The target is a DNA primase from Lipirellulaceae's close spelling, Lacipirellulaceae, possibly just one domain of it: MMYYGDNRRLDPIDFKALKAQISIIDLLELFEWQAIKARGDEVRGPCPVHGSSSPTSTIFAVSTSKNAWKCRKCEAGGNQLDLAAHYFDIPRDQCVRVAVALCRELGREIPRIEKRS

The starting binder is a nanobody, numbered sequentially along its chain: QVQLQESGGGLVQAGGSLRLSCTTSGFTSSIKTISWFRQAPGEEREFVGAIVLLIDLTYYADSVKGRFTISRDNAKNTFYLQMNSLKTEDTAVYYCAAKIRYKPRVYDESNVDYWGQGTQVTVSS

In silico complex, binder last:
Amino acid sequence: MMYYGDNRRLDPIDFKALKAQISIIDLLELFEWQAIKARGDEVRGPCPVHGSSSPTSTIFAVSTSKNAWKCRKCEAGGNQLDLAAHYFDIPRDQCVRVAVALCRELGREIPRIEKRS
Amino acid sequence: QVQLQESGGGLVQAGGSLRLSCTTSGFTSSIKTISWFRQAPGEEREFVGAIVLLIDLTYYADSVKGRFTISRDNAKNTFYLQMNSLKTEDTAVYYCAAKIRYKPRVYDESNVDYWGQGTQVTVSS
């Protein structure tokens, strides 16, 4: 089990619920990213990470229903936590630390596995 | 809004050390990144280093990596640039800068929202 943020002893973090607290749409809004093409649950536009020079670039693709993304120029893709790590240039093994910090930034509770009272 | 004030500049011999401070005030909870830039006379301003406050992640320009360290004191709303093993090439006006939005490429000054007024560092041989 891992504990993040405050060093006080707390109930264990529910990592599955933590990941579900943050959608890829939440991140795209946080990054102030706007799609230039949309079809159903798929949106495309300039890459928010490498900063495509063309405002009409569709190199960055997102599936909002799958919380998945891909950029051919970055040669990278994954889920919403992978996008956050890529955006901030953070090692992938720090994804839980990033998710905790994002929950705090977005004003969301960090889900924990509570013991029966 | 946000105000930044640098201090700690001065004259120092090559090989010496100096610590710069950047004291922040105003809506400091909005700050996402604190960066240091420097500008020597007749040159373009260049990135020195940054701290991304989300997880206290630090970045440094190659020219200062291993010699400069960024730290923070939350109780004083102050960020530090510890400069060790100073070289004459480090002579410049040093600026702290704040971004209040999440932007990639910490070295990109075009996304800076607030600048300090700068503090002079002079490294003599």

The site combines helices and loops. The binder's CDR2 loop covers a hydrophobic patch formed by the target's Phe88, Ile90, Ala101 and Leu102, while CDR3 reaches the target's Leu30, Val49 and Tyr87. Every structure and outcome here is predicted, not measured. Each step mutates the best design so far, called the reference.

## Step 1: Tyr102

Binder tyrosine 102, in CDR3, changes to arginine. The tyrosine rests against the target's Leu30, Tyr87 and Phe88, and hydrogen-bonds to Glu105 and, by a backbone bond, to Tyr87. Predicted affinity for the variant drops sharply. No reliable pose emerges, perhaps because a charged chain replaces a ring in a largely nonpolar spot.

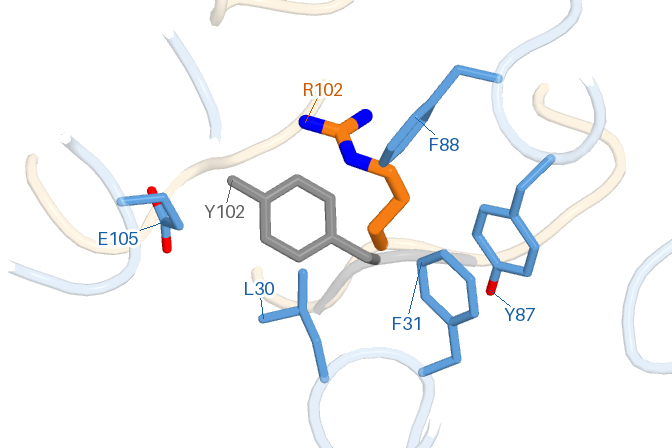
Tyrosine 102 (gray) to arginine (orange), overlaid on the reference pose, with target Leu30, Tyr87, Phe88 and Glu105 in blue. Each close-up shows one of several predicted models, with close polar atoms joined by dashes; only those that persist from model to model count as bonds in the text.

## Step 2: Tyr102 and Pro104

The same tyrosine 102 goes to lysine, and binder proline 104, which leans on target Tyr87, to methionine. Under these mutations, modelled affinity goes down. The binder cannot be placed with confidence, and neither change can be blamed alone.

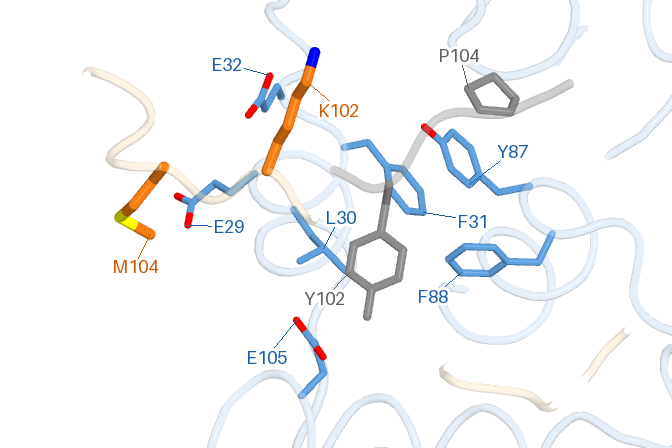
Tyrosine 102 to lysine and proline 104 to methionine, overlaid near target Leu30, Tyr87 and Phe88.

## Step 3: Leu54

In CDR2, leucine 54 changes to asparagine. The leucine sits against target Phe88, Ala101 and Leu102. With asparagine, the binder is predicted to grip far worse. Its pose is uncertain, and a small polar amide is probably a poor partner for this greasy patch.

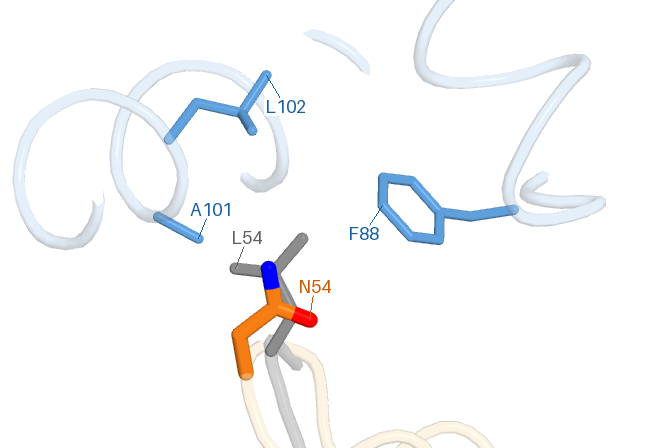
Leucine 54 to asparagine, overlaid beside target Phe88, Ala101 and Leu102.

## Step 4: Arg101

CDR3's arginine 101, salt-bridged to target Glu32, changes to asparagine. Predicted affinity stays about the same. Asn101 only grazes Glu32, and binder Tyr102 loses its hydrogen bond to target Glu105, so neither link looks essential here.

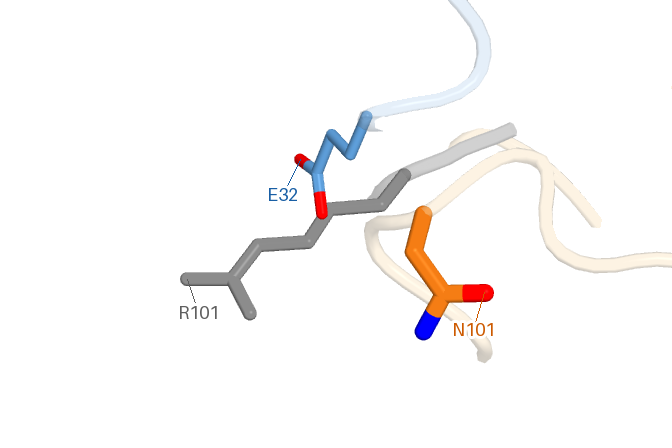
Arginine 101 to asparagine, beside target Glu32.

## Step 5: Arg101

Arginine 101, still paired with target Glu32 in the reference, now goes to lysine. Computed affinity holds steady. Lysine lies against Glu32 and preserves the salt bridge, as a like-charged residue can. The starting design remains the reference.

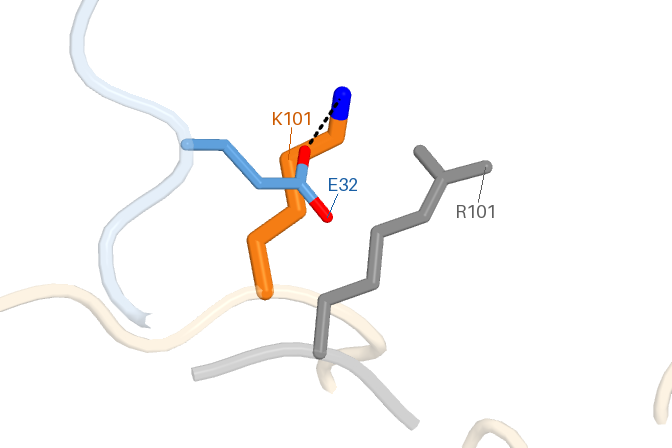
Arginine 101 to lysine, beside target Glu32.

## Step 6: Leu54

Leucine 54, on the target's Phe88, Ala101 and Leu102, changes to tryptophan. This binder is expected to grip far better, and becomes the reference.

Trp54 keeps those partners and reaches target Glu105. Nearby, target Arg97 gains a backbone hydrogen bond with binder Asp56 and a contact with binder Leu57. The broad indole ring likely covers the hydrophobic patch more fully than leucine does.

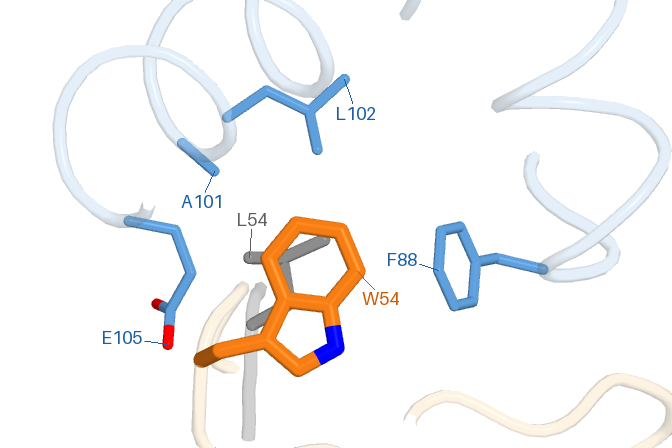
Leucine 54 to tryptophan, with target Phe88, Ala101, Leu102 and Glu105.

## Step 7: Pro104

Proline 104, now touching target Val49 and Tyr87, changes to valine. Predicted affinity falls. Val104 makes a backbone hydrogen bond to Tyr87, but binder Tyr102 loses its own, along with its contact with target Phe88. CDR2 gains some packing, yet proline's rigidity may matter more by holding CDR3 in shape.

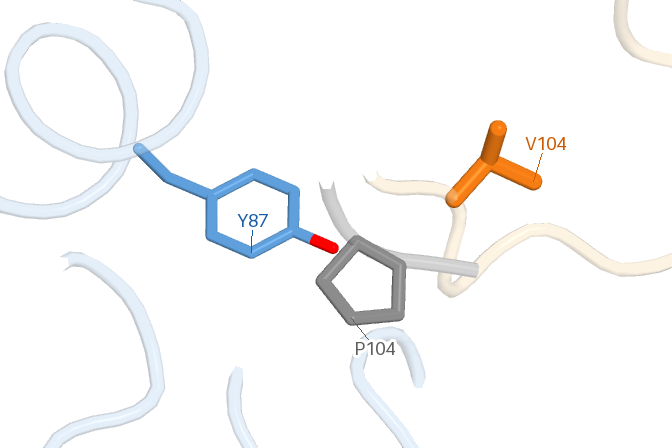
Proline 104 to valine near target Tyr87, with the reference overlaid on the new pose.

## Step 8: Leu57

CDR2's leucine 57, which lies against target Ile90 and Arg97, changes to glutamate. Under this mutation, modelled affinity is about level, and leucine stays. Glu57 forms a salt bridge with Arg97, which may just offset the lost packing and the loss of binder Asp56's backbone bond.

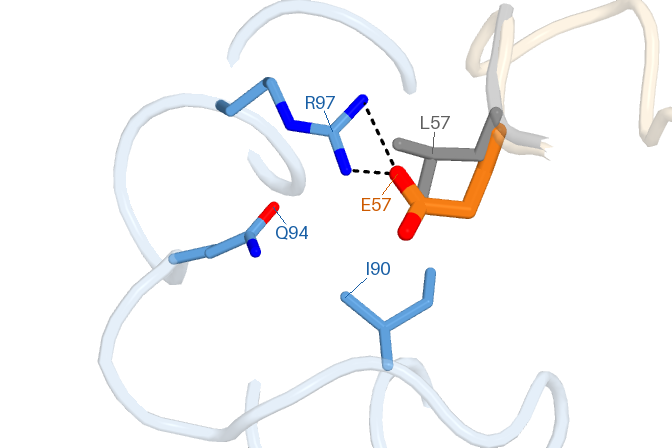
Leucine 57 to glutamate, with target Ile90, Gln94 and Arg97.

## Step 9: Arg105

CDR3's arginine 105, hydrogen-bonded to the backbone of target Val49, changes to asparagine. The binder is predicted to grip worse. Asn105 merely brushes target Tyr87 and is probably too short to reach Val49.

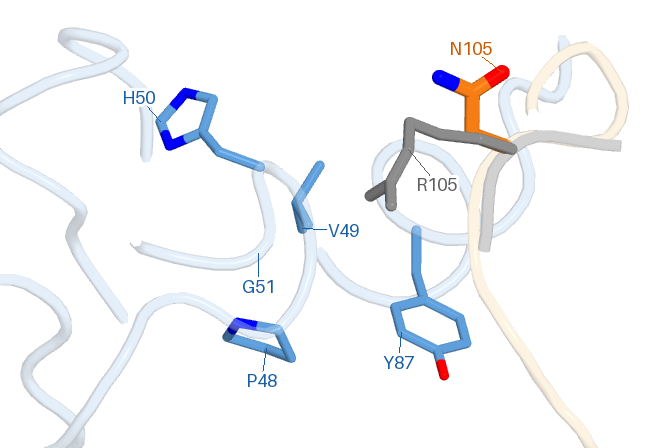
Arginine 105 to asparagine, with target Val49, His50 and Tyr87.

## Step 10: Leu57

Leucine 57, on target Ile90 and Arg97, next goes to tryptophan. Predicted affinity goes up, and the reference now carries both Trp54 and Trp57.

The new ring keeps leucine's partners and extends to target Pro91 and Gln94, while binder Ile55 shifts from target Val98 and Ala101 to Phe88. A close fit of the indole against this loop may account for the gain.

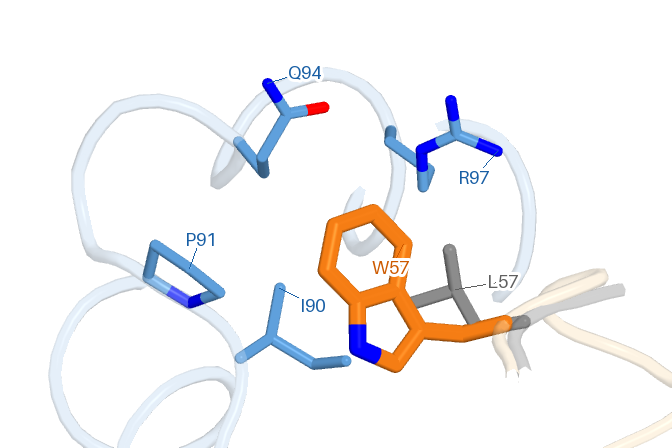
Leucine 57 to tryptophan, with target Ile90, Pro91, Gln94 and Arg97.

## Step 11: Trp57

Tryptophan 57, spanning target Ile90, Pro91, Gln94 and Arg97, changes to phenylalanine. Computed affinity falls steeply. Phe57 touches the same residues, so the contacts do not explain the loss, though the smaller ring may fit less snugly.

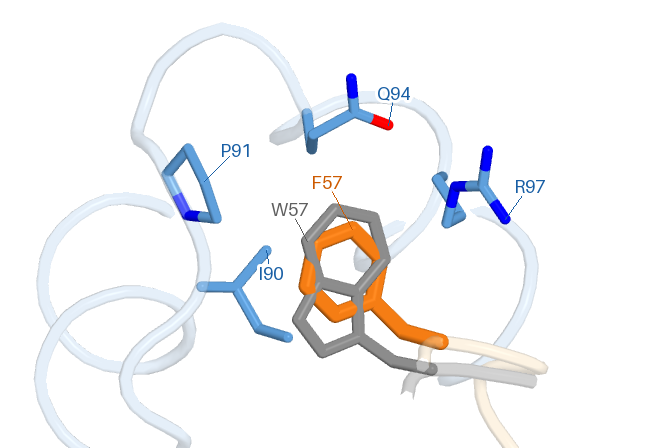
Tryptophan 57 to phenylalanine, with target Ile90, Pro91, Gln94 and Arg97.

## Step 12: Trp57

On that same surface, tryptophan 57 changes to arginine. With this mutation, the expected grip is far weaker. There is no dependable pose, but a positive charge beside target Arg97 is plausibly unwelcome, given that glutamate is tolerated in place of leucine.

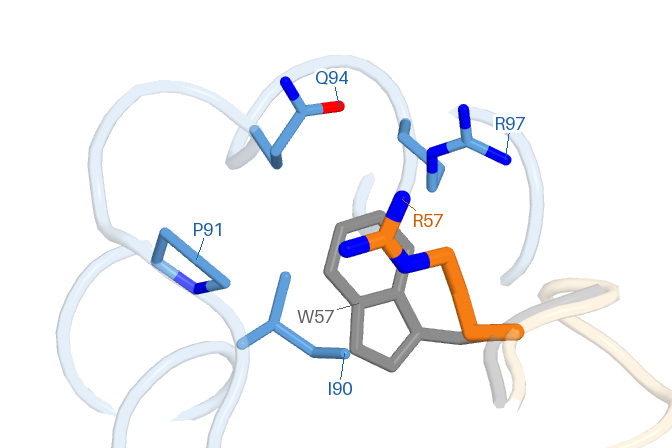
Tryptophan 57 to arginine, overlaid beside target Ile90, Pro91, Gln94 and Arg97.

## Step 13: Arg101 and Arg105

Arginine 101, by now only skimming target Glu32, goes to tryptophan, and arginine 105, bonded to target Val49's backbone, to tyrosine. Predicted affinity goes down. Trp101 rests on Glu32, while Tyr105 contacts target Val49 and His50 and hydrogen-bonds to their backbones. These added contacts leave the decline unexplained.

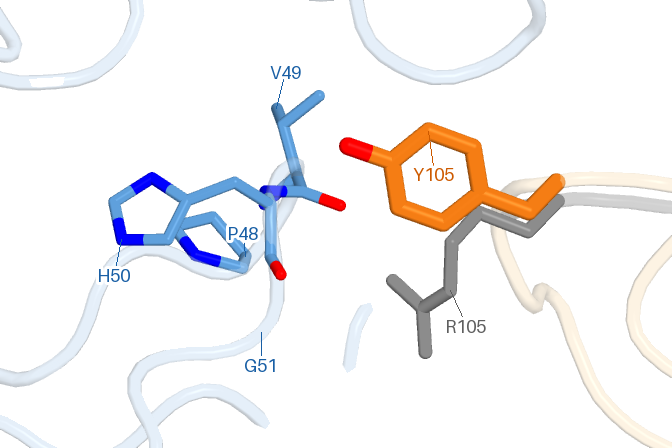
Arginine 105 to tyrosine, with target Pro48, Val49, His50 and Gly51.

## Step 14: Tyr102

Tyrosine 102 changes to leucine. In this reference it touches target Leu30, Phe88 and Glu105, and retains its hydrogen bonds to Tyr87 and Glu105. Modelled affinity drops a long way. Leucine has the same packing partners but neither bond, suggesting that hydrophobic contact alone is not enough.

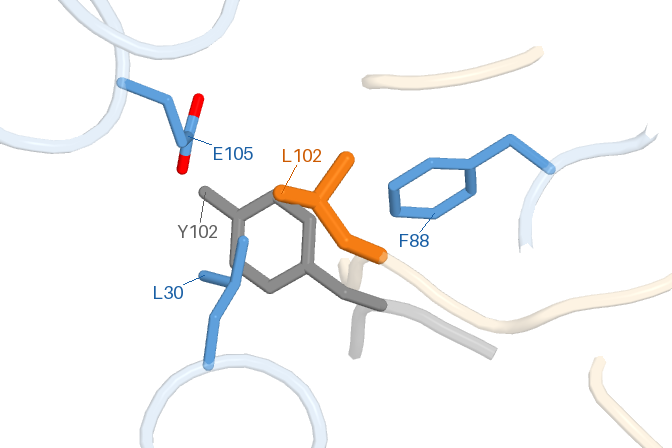
Tyrosine 102 to leucine, with target Leu30, Phe88 and Glu105.

## Step 15: Tyr102

From the same contacts, tyrosine 102 goes to valine. This binder is predicted to grip far worse. Val102 meets target Leu30, Phe31, Tyr87 and Phe88 and keeps the backbone bond, but loses Glu105. Since the Glu105 hydrogen bond vanishes harmlessly in step 4, tyrosine's ring probably matters beyond its hydroxyl.

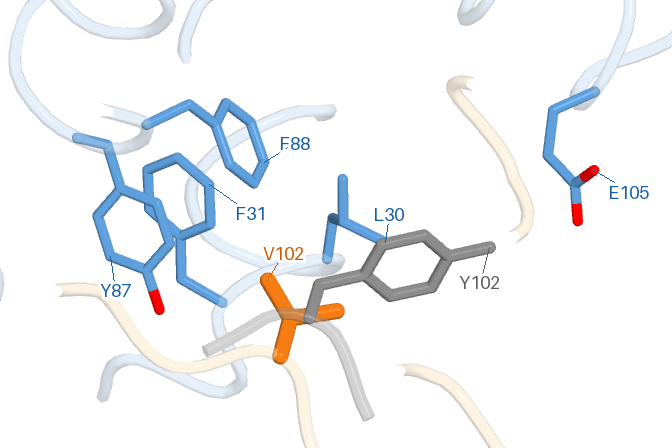
Tyrosine 102 to valine, with target Leu30, Phe31, Tyr87, Phe88 and Glu105.

## Step 16: Trp54 and Pro104

Tryptophan 54, on target Phe88, Ala101, Leu102 and Glu105, changes to arginine, and proline 104, on target Tyr87, to serine. Predicted affinity plunges, and no trustworthy pose is found. Charge on the hydrophobic patch, a looser CDR3, or both could be responsible.

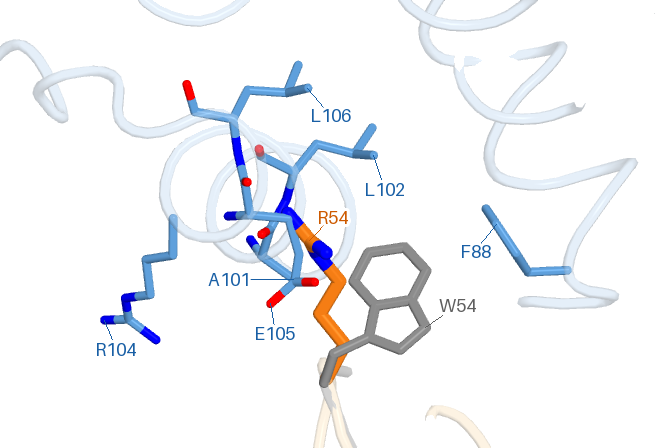
Tryptophan 54 to arginine, overlaid beside target Phe88, Ala101, Leu102 and Glu105.

## Step 17: Lys32 and Trp57

CDR1's lysine 32, salt-bridged to target Glu105, goes to tyrosine, and tryptophan 57, on target Ile90, Pro91, Gln94 and Arg97, to methionine. Under the pair, computed affinity is much lower. Tyr32 scarcely reaches Glu105, Met57 gives up Pro91 and Gln94, and binder Ile55 loses packing too. The two mutations' effects cannot be separated.

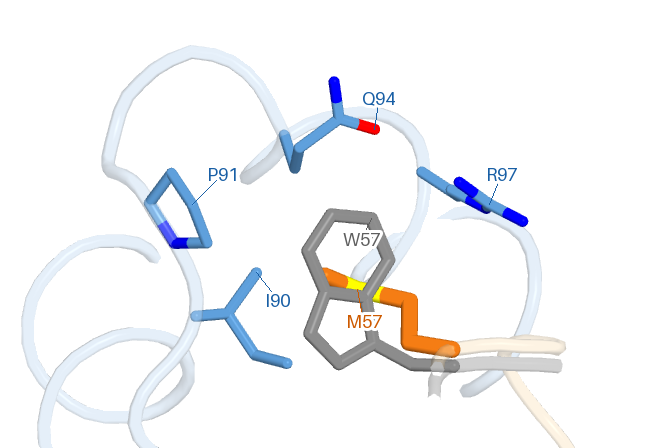
Tryptophan 57 to methionine, with target Ile90, Pro91, Gln94 and Arg97.

## Step 18: Leu53 and Asn111

Leucine 53 in CDR2 changes to serine, and asparagine 111 in CDR3 to aspartate. Neither original residue touches the target consistently. With both mutations, the binder is predicted to grip better, and both are kept. The new residues make no lasting target contact either, so the effect may be indirect, and could come from one or both.

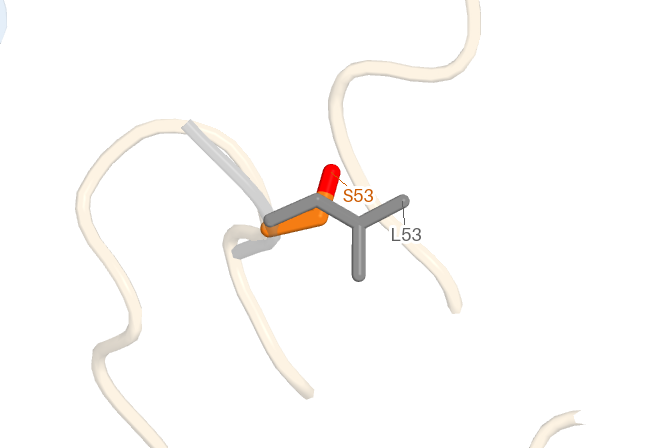
Leucine 53 to serine, with no target residue near enough to show.

## The resulting design

The best design overall combines leucine 53 to serine, leucines 54 and 57 to tryptophan, and asparagine 111 to aspartate. Its interface is confidently modelled, and its predicted binding is far better than at the start.

Its sequence is: QVQLQESGGGLVQAGGSLRLSCTTSGFTSSIKTISWFRQAPGEEREFVGAIVSWIDWTYYADSVKGRFTISRDNAKNTFYLQMNSLKTEDTAVYYCAAKIRYKPRVYDESDVDYWGQGTQVTVSS

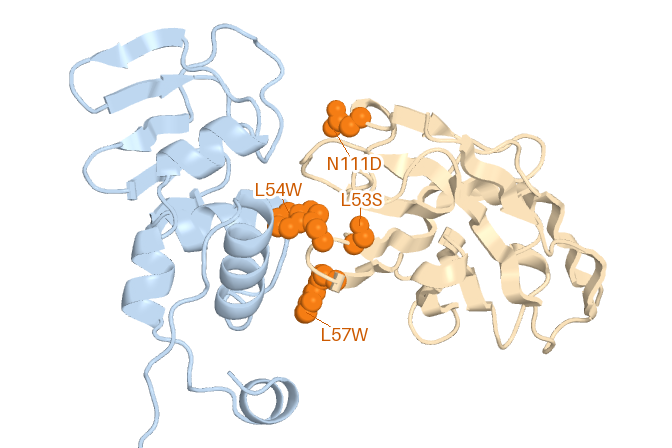
The final complex, with the target pale blue, the binder pale orange and the mutated side chains as orange spheres.

## What this target wants

The predictions favor three large aromatics on the binder: tryptophan at 54 over the target's Phe88, Ala101 and Leu102, tryptophan at 57 along its Ile90, Pro91, Gln94 and Arg97, and tyrosine at 102 against its Leu30, Phe88 and Glu105. They also favor keeping binder Pro104 by target Tyr87, and binder Arg105 within reach of target Val49's backbone. The binder's Ser53 and Asp111 help when introduced together, while its Ile55 and Tyr59 line the interface but remain untested.

Binder position 101 is more forgiving, accepting lysine or asparagine. The changes to avoid are a small polar residue at 54, phenylalanine or arginine at 57, and an aliphatic or positively charged residue at 102. At these anchors, the models appear to reward a particular side-chain shape, and touching the same neighbors is no guarantee of the same predicted affinity.